# Mutants of an antibody Fv against a DUF7693 domain-containing protein

Target, a DUF7693 domain-containing protein: MTHRRSPNARDVYQCLRNVALGVHHLEVAARRDGGLIDVGIQGWQLTLALDTEGLAHCVRCQAPDGEQAGLEHWQRYGTNPADLLSLWERTQLERLLAP

Starting Fv, with its heavy chain (HC) and light chain (LC) each numbered sequentially: VH: QVQLQQSGPRLVRPSQTLSLTCAISGDSVTNSKVAWSWIRQSPSRGLEWLGRTYYKSSWINDYAVSVKSRITVNPDTSRNQFTLQLNSVTPEDTALYYCARYPLDGDELPFDYWGQGTLVTVSS VL: QSALTQPASVSGSPGQSITISCTGTSSVDIDDRDLSWYQQHPDKAPKVLLYDVSKRPSGVSSRFSGSKSGNTASLTISGLQAEDQADYHCSSWAESTLYVFGGGTKLTVL

Predicted starting complex, target first:
């Protein structure tokens, strides 16, 4: 592994999927104005955006190795990490994110 | 196994619209895992990305700022092809035009298949 | 003016190693995962030579290698061969969804 790279949408989706499956624990670090929630998951740091219809998208992330990505980066590939979640996975995450 | 076959006129007069077609075999224009792109090349400007179209819930277009006011890239699902339209051309639009496929998975090759190229001359 | 700067030309003799640079300028910070190199022979379309800075597609010789330091990427060709004579283009995503190519480098094998 000679070159580290910014997380793609699938890397972040896998992280969220492991939480939905109960394999990894999600810790809420902060709840901010505008429906933003900062979470920690096994060394990942994510900012998630929730609106009135639930989990809308992932705004940015930092992987355990320190590499970062956000909306601008994922737009290049037409996909947000949240777009990859199944309905069931999304429902599980929304329950964990509720106050 | 993916092949991109280009067609269109080689001579266009100034102020007219340049129109090119890229026919796809071995893949579908509706494949939501890829974007369909136009790139041109001239001696003075080198390679220049013009824009793309791709399908994610709806058709999405992204265009280079330099041509955004004049360009349209359209899919044609019935013929499995996509087109470039560039309005109000000038001699500066004289170039070798390529269509190309771009996988929307960051772990795959960028621009993995290219058309054969079409040299378009814009002249009176 | 390209947002990615390459030397206009480089040359080398068979068996030598050469390096072609690609430096981000005004609006381009070269992203770790978006920097690619294309080889283009006369009258042919460009072909992906390297992607993600240093990854080689299947069928590309290990004589081609890539690296990045700061905002400059480098393509190195070792054991230069006559068939390496071609144009070489770097590319990267710029801000958001704008894709850009470098101005290109003509490699001459002497």
């Amino acid at each position: 592994m000679t070159h580290r790279r910014s997380p793609n949408a699938r890397d972040v989706y896998q992280c969220l999927r492991n939480v939905a499956l109960g394999v990894h624990h999600l810790e809420v670090a902060a709840r901010r104005d505008g429906g933003l929630i900062d979470v920690g998951i096994q060394g990942w740091q994510l900012t998630l955006a929730l609106d009135t219809e639930g989990l809308a998208h992932c705004v940015r992330c930092q992987a355990p190795d320190g590499e970062q990505a956000g909306l601008e980066h994922w737009q290049r590939y037409g996909t947000n990490p949240a777009d990859l979640l199944s309905l069931w996975e999304r429902t599980q995450l929304e329950r964990l994110l509720a106050p | 196994q993916v092949q991109l076959q280009q067609s269109g006129p080689r001579l266009v007069r100034p102020s007219q619209t340049l129109s090119l077609t890229c026919a796809i075999s071995g893949d579908s224009v509706t494949n939501s895992k890829v974007a369909w792109s136009w790139i041109r090349q001239s001696p003075s400007r080198g390679l220049e990305w013009l824009g793309r179209t791709y399908y994610k819930s709806s058709w999405i277009n992204d265009y280079a700022v330099s041509v955004k006011s004049r360009i349209t890239v359209n899919p044609d699902t019935s013929r499995n092809q996509f087109t470039l339209q560039l309005n109000s051309v000038t001699p500066e639009d004289t170039a070798l035009y390529y269509c190309a496929r771009y996988p929307l998975d960051g772990d795959e090759l960028p621009f993995d298949y290219w058309g054969q190229g079409t040299l378009v001359t814009v002249s009176s | 003016q390209s947002a990615l700067t390459q030397p206009a030309s480089v040359s080398g003799s068979p068996g030598q190693s050469i390096t072609i640079s690609c430096t981000g300028t005004s609006s381009v910070d070269i992203d770790d995962r978006d920097l690619s190199w294309y080889q283009q022979h006369p009258d042919k379309a460009p072909k992906v030579l390297l992607y993600d800075v240093s990854k080689r597609p299947s069928g590309v010789s290990s004589r081609f290698s890539g690296s990045k330091s700061g905002n400059t990427a480098s393509l190195t060709i070792s054991g230069l061969q006559a068939e390496d004579q071609a144009d070489y283009h770097c590319s990267s995503w710029a801000e958001s969804t704008l894709y850009v190519f470098g101005g290109g480098t003509k490699l001459t094998v002497l």

No experiment stands behind these structures or binding outcomes; all are predictions.

## LC CDR3 near target E72 and R76

The first mutant changed E to G at LC position 95, where the glutamate had only grazed target E72. Against the starting design, the first incumbent, it lost on predicted affinity. No reliable pose emerged, and so faint a contact did not explain the loss.

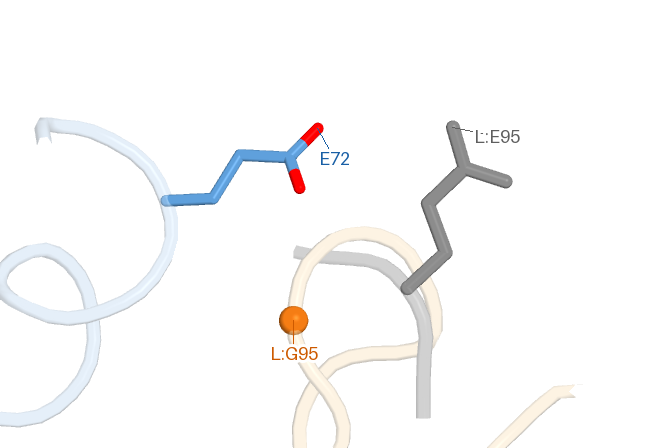
E to G at LC position 95 beside target E72, with the old side chain gray, the new one orange and target residues blue. Here and below, any dashes link polar atoms that lie close in one sampled model; the discussion ignores those that don't recur across predictions.

Next came W to D at LC position 93, whose indole had rested against target R76. Scored against the target, this mutant showed a large loss in predicted affinity. It could not be placed with confidence. R76 probably needed a broad ring surface here, which a small carboxylate could not supply despite its complementary charge.

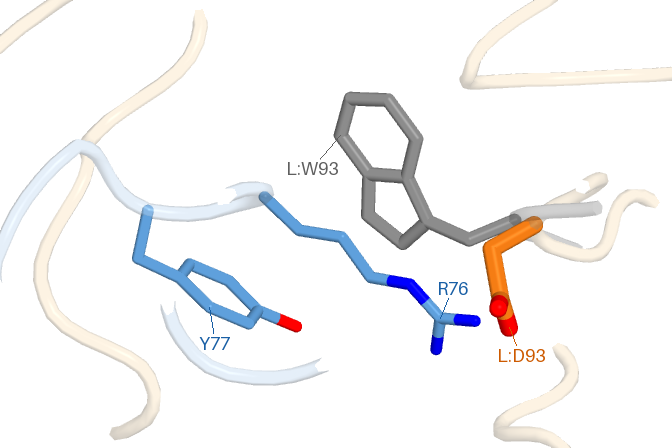
W to D at LC position 93, laid onto the incumbent's pose, with target R76 and Y77.

## HC CDR3 near target R10 and Y77

G to E at HC position 106 replaced a glycine whose backbone had hydrogen-bonded to target R5. In the modelled complex this was an affinity-enhancing change, and the mutant became the incumbent. The glutamate formed a salt bridge with target R10, hydrogen-bonded to N8 and lay against N8 and Y77. The pose shifted, adding hydrogen bonds from HC D62 to target Q75 and from HC Y102 to target R76, while some LC contacts lapsed. Filling the space beside Y77, the shift, or both may have helped.

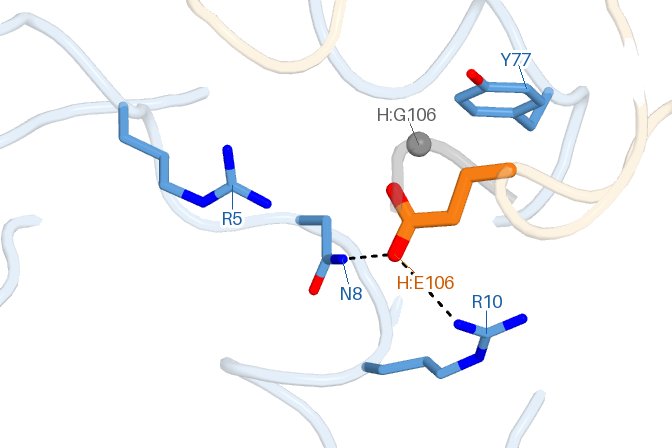
G to E at HC position 106, with target R5, N8, R10 and Y77.

D to G at HC position 105 removed an aspartate that now only brushed target R10 and Y77. It left the predicted hold on the target far looser than the incumbent's. No dependable pose was found. The light contacts did not account for this; perhaps glycine made the loop too flexible, or the negative charge near R10 mattered.

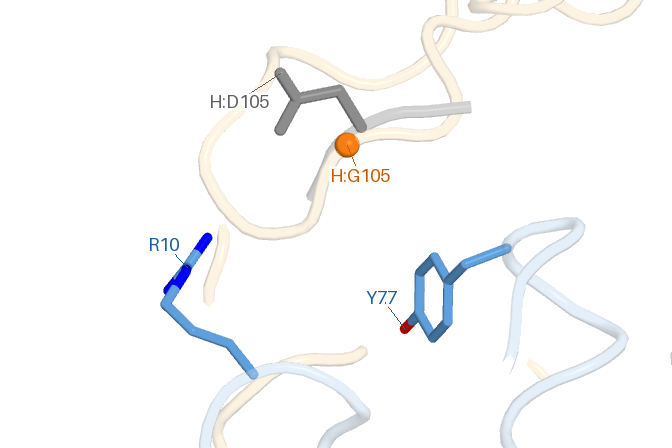
D to G at HC position 105, with target R10 and Y77.

## LC CDR1 and CDR3 along the target's N-terminal loop and R76 helix

D to T at LC position 34 replaced an aspartate that had pressed against target R76 and formed a salt bridge with it. The mutant was predicted to be a far worse binder than the incumbent. Its placement was uncertain, but a neutral, branched threonine presumably could not stand in for the charge pair.

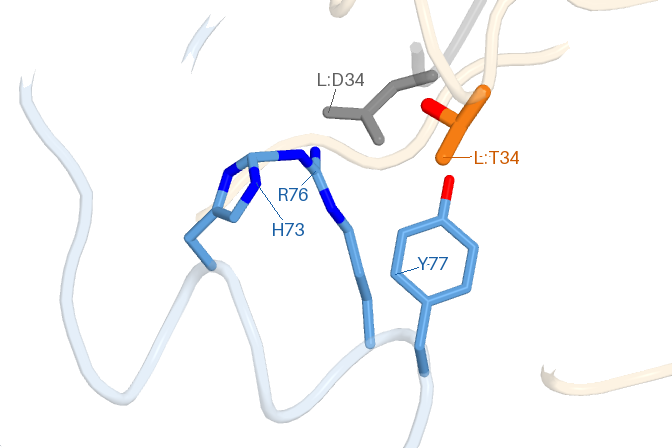
D to T at LC position 34, with target H73, R76 and Y77.

E to G at LC position 95 came up again, now alongside HC E106, with the LC glutamate lying against target E72 and H73. Against the incumbent it won on predicted affinity and was carried forward. The glycine only skimmed E72. Removing an acid crowded against another acid may have helped in the shifted pose, which would fit the lack of benefit earlier, when the two hardly met.

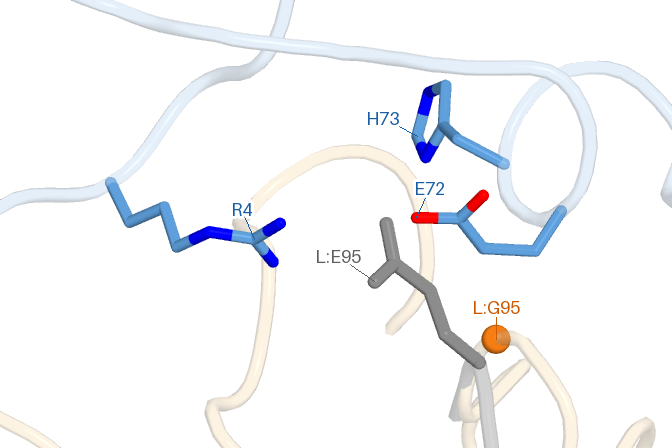
E to G at LC position 95, with target R4, E72 and H73.

D to N at LC position 32 altered a residue that had hydrogen-bonded to target H3 and, backbone to backbone, to R4. The computed result was a large loss in affinity. Asparagine still bonded to both, though through different atoms. LC K55 came near the like-charged target R5, LC D52 paired with that arginine, and HC hydrogen bonds to target Q75, R76 and T79 disappeared. This arginine-rich loop probably favored a negative charge at position 32.

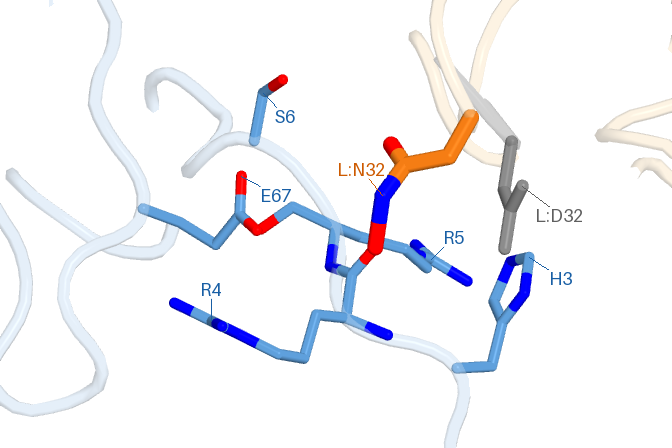
D to N at LC position 32, with target H3, R4, R5, S6 and E67.

R to E at LC position 33 reversed a charge. The arginine had lain against target N8 and the like-charged R5, hydrogen-bonded to the S6 backbone and the R76 residue, and formed a salt bridge with D11. In the model this was an affinity-reducing change. The glutamate instead engaged target H73 and R76, and the salt bridge from LC D29 to target R4 was lost. New charge pairs apparently did not repay the loss of the arginine's contacts.

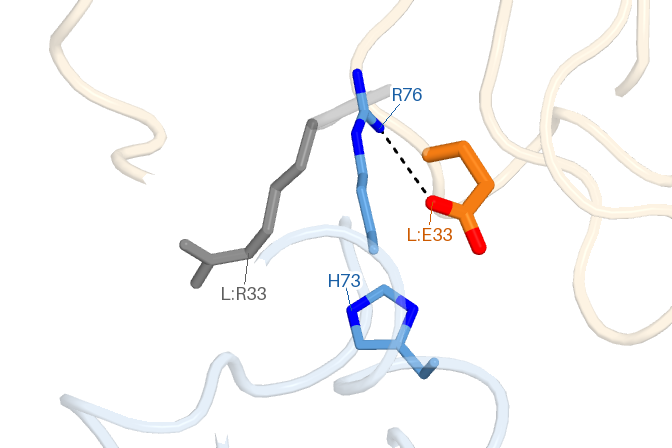
R to E at LC position 33, with the incumbent laid onto the new pose beside target H73 and R76.

Y to W at LC position 99 enlarged a ring that had only just reached target R76. It left the predicted hold looser. The tryptophan made no consistent contact with the target, and may have fitted this space less well.

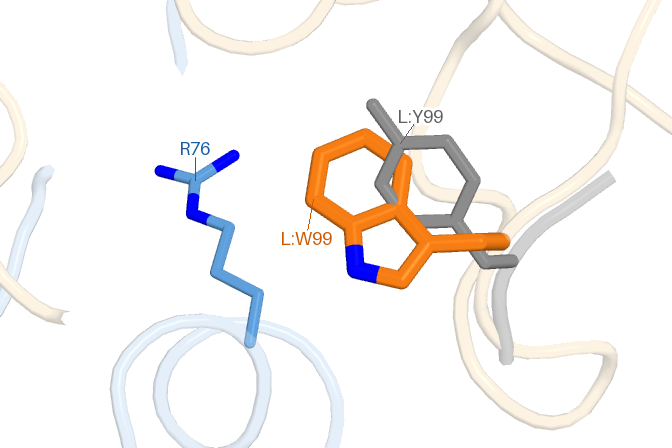
Y to W at LC position 99, with target R76.

## Both chains around target R76 and Y77

Y to L at HC position 102 replaced a tyrosine that had hydrogen-bonded to target R76 and leaned on Y77. The mutant was predicted to be a better binder than the incumbent and took its place. Leucine settled against R76, the HC P103 backbone gained a hydrogen bond to that arginine, and LC D32 gained one to the target S6 backbone, although LC D29 and D31 lost contacts. The smaller side chain may have let R76 sit closer to the HC loop.

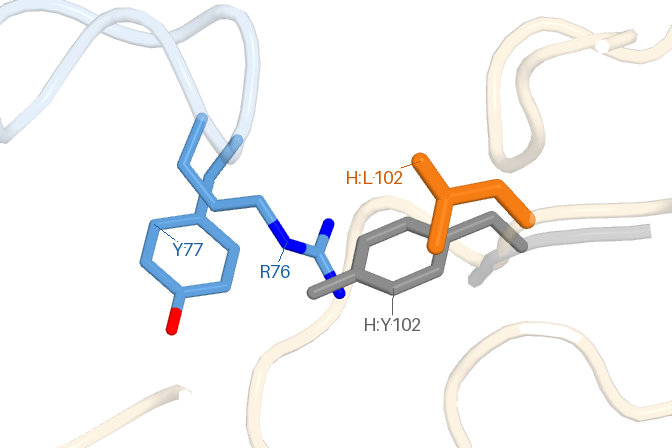
Y to L at HC position 102, with target R76 and Y77.

W to Y at LC position 93 exchanged an indole that by now covered target Q75 and R76 and hydrogen-bonded to the E72 backbone. Against the incumbent it lost heavily on predicted affinity. Tyrosine bonded to the R76 backbone and lay against R76 and Y77, but the pose shifted, parting HC L102 from target R76 and HC D62 from target Q75. Together with the aspartate mutant, this suggested that the indole's size and shape mattered beyond its being aromatic.

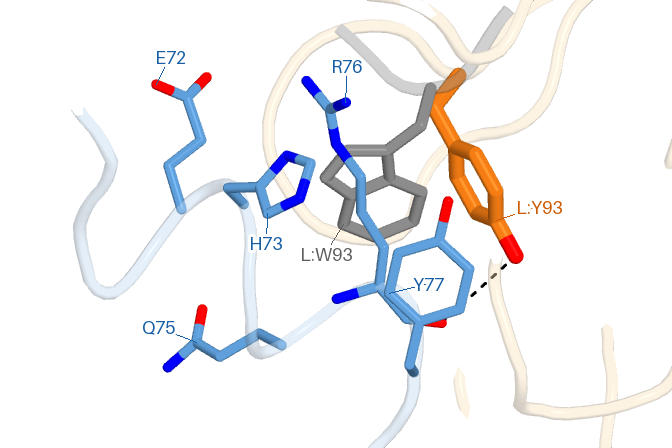
W to Y at LC position 93, with target E72, H73, Q75, R76 and Y77.

D to Q at LC position 34 again changed the salt-bridge partner of target R76. Scored against the target, it showed a loss in predicted affinity. Glutamine made only glancing contact with target H73, R76 and Y77, and LC D32 lost contacts with target R5 and S6. Both neutral replacements had fallen short, pointing to a need for the charge.

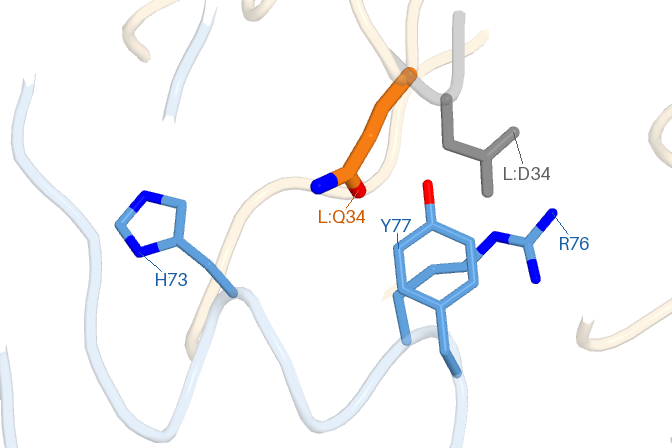
D to Q at LC position 34, with target H73, R76 and Y77.

E to P at HC position 106 replaced the glutamate that bonded to target N8, paired with R10 and rested on Y77. The change was predicted to be roughly affinity-neutral, and the incumbent stayed. Proline kept only the Y77 contact. That shared packing may have mattered more than the salt bridge, or proline's rigidity may have offset the missing polar bonds.

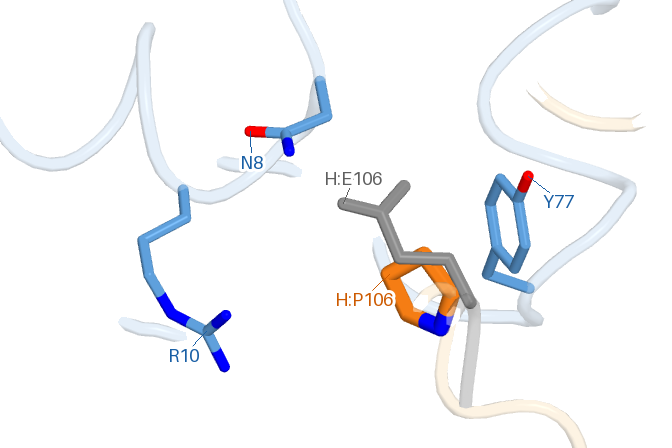
E to P at HC position 106, with target N8, R10 and Y77.

## LC CDR1 near target R5 to D11

R to E at LC position 33 was repeated on the incumbent carrying HC L102, where the arginine still touched target R5, S6 and N8 and paired with D11. It left the predicted hold looser. Glutamate kept the R5 packing and the S6 backbone bond but not the N8 or D11 contacts. These probably outweighed any relief of repulsion from R5.

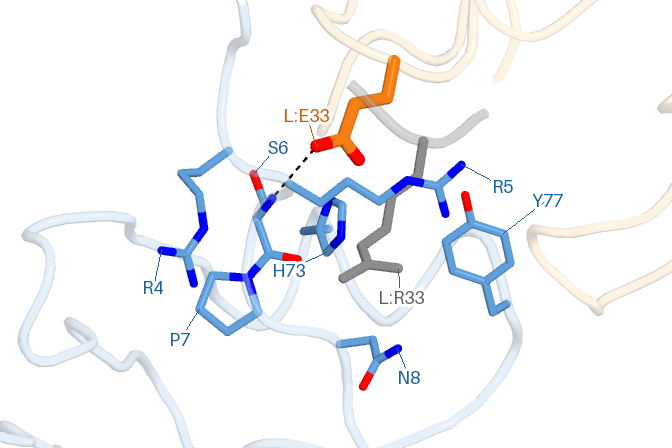
R to E at LC position 33, with target R4 through N8, H73 and Y77.

R to Y at LC position 33 put a neutral ring in place of the same arginine and its contacts. The mutant was predicted to be a worse binder than the incumbent. Tyrosine lay against target H73 instead, and the hydrogen bond from HC K56 to target T79 was lost, as in both glutamate mutants. Every replacement here gave up the salt bridge to target D11, a plausible common cause.

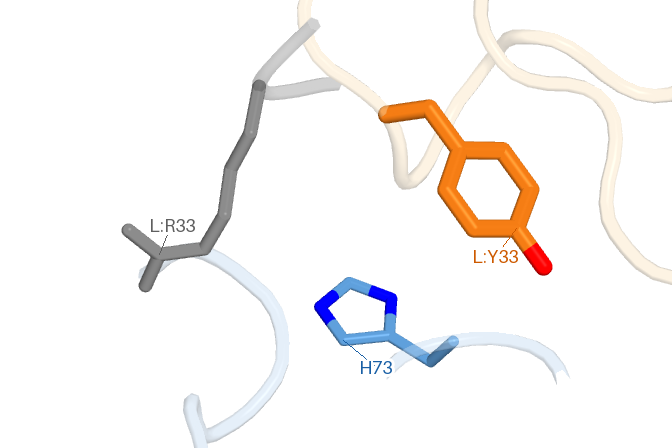
R to Y at LC position 33, with the incumbent laid onto the new pose beside target H73.

## HC CDR2 at the backbone of target Q75 and R76

R to K at HC position 52 changed an arginine that had hydrogen-bonded to the backbone of target Q75 and R76 while sitting near the positive charge of R76. The change was predicted to be strongly affinity-reducing. No trustworthy pose resulted. Since lysine kept the charge, the likely need was for the flat guanidinium group, which can donate hydrogen bonds to neighboring carbonyls at once.

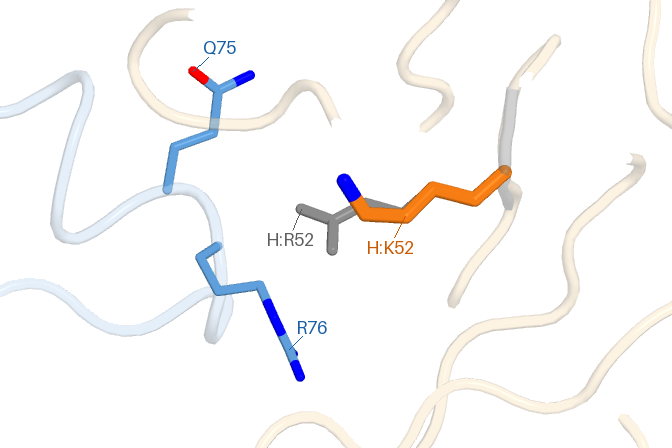
R to K at HC position 52, laid onto the incumbent's pose, with target Q75 and R76.

## The whole interface

The best design carried G to E at HC position 106, E to G at LC position 95 and Y to L at HC position 102. It was predicted to bind far better than the start.

Its sequence: VH: QVQLQQSGPRLVRPSQTLSLTCAISGDSVTNSKVAWSWIRQSPSRGLEWLGRTYYKSSWINDYAVSVKSRITVNPDTSRNQFTLQLNSVTPEDTALYYCARLPLDEDELPFDYWGQGTLVTVSS VL: QSALTQPASVSGSPGQSITISCTGTSSVDIDDRDLSWYQQHPDKAPKVLLYDVSKRPSGVSSRFSGSKSGNTASLTISGLQAEDQADYHCSSWAGSTLYVFGGGTKLTVL

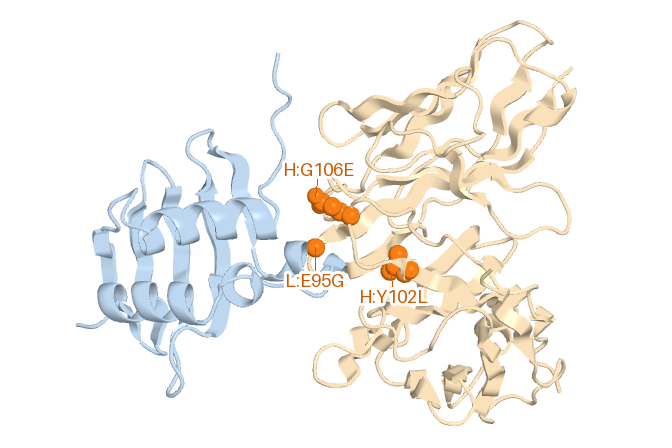
The final complex, with the target pale blue, the Fv pale orange and the side chains that differ from the start as orange spheres.

The predictions favored a binder that surrounded target R76, with tryptophan at LC 93, aspartate at LC 34, tyrosine at LC 99, leucine at HC 102 and arginine at HC 52 to hold the target backbone. Along the target's N-terminal segment, they favored aspartate at LC 32 and an arginine at LC 33 that reached target D11. Near target Y77, they preferred aspartate to glycine at HC 105, and a side chain able to pack at HC 106, where glutamate and proline did about equally well. Glycine at LC 95 was favored only once HC E106 was present.

The predictions argued against neutralizing the acids at LC 32 and 34, shrinking the ring at LC 93, enlarging the one at LC 99 or replacing either arginine. Even conservative swaps (D to N, W to Y and R to K) carried large predicted costs.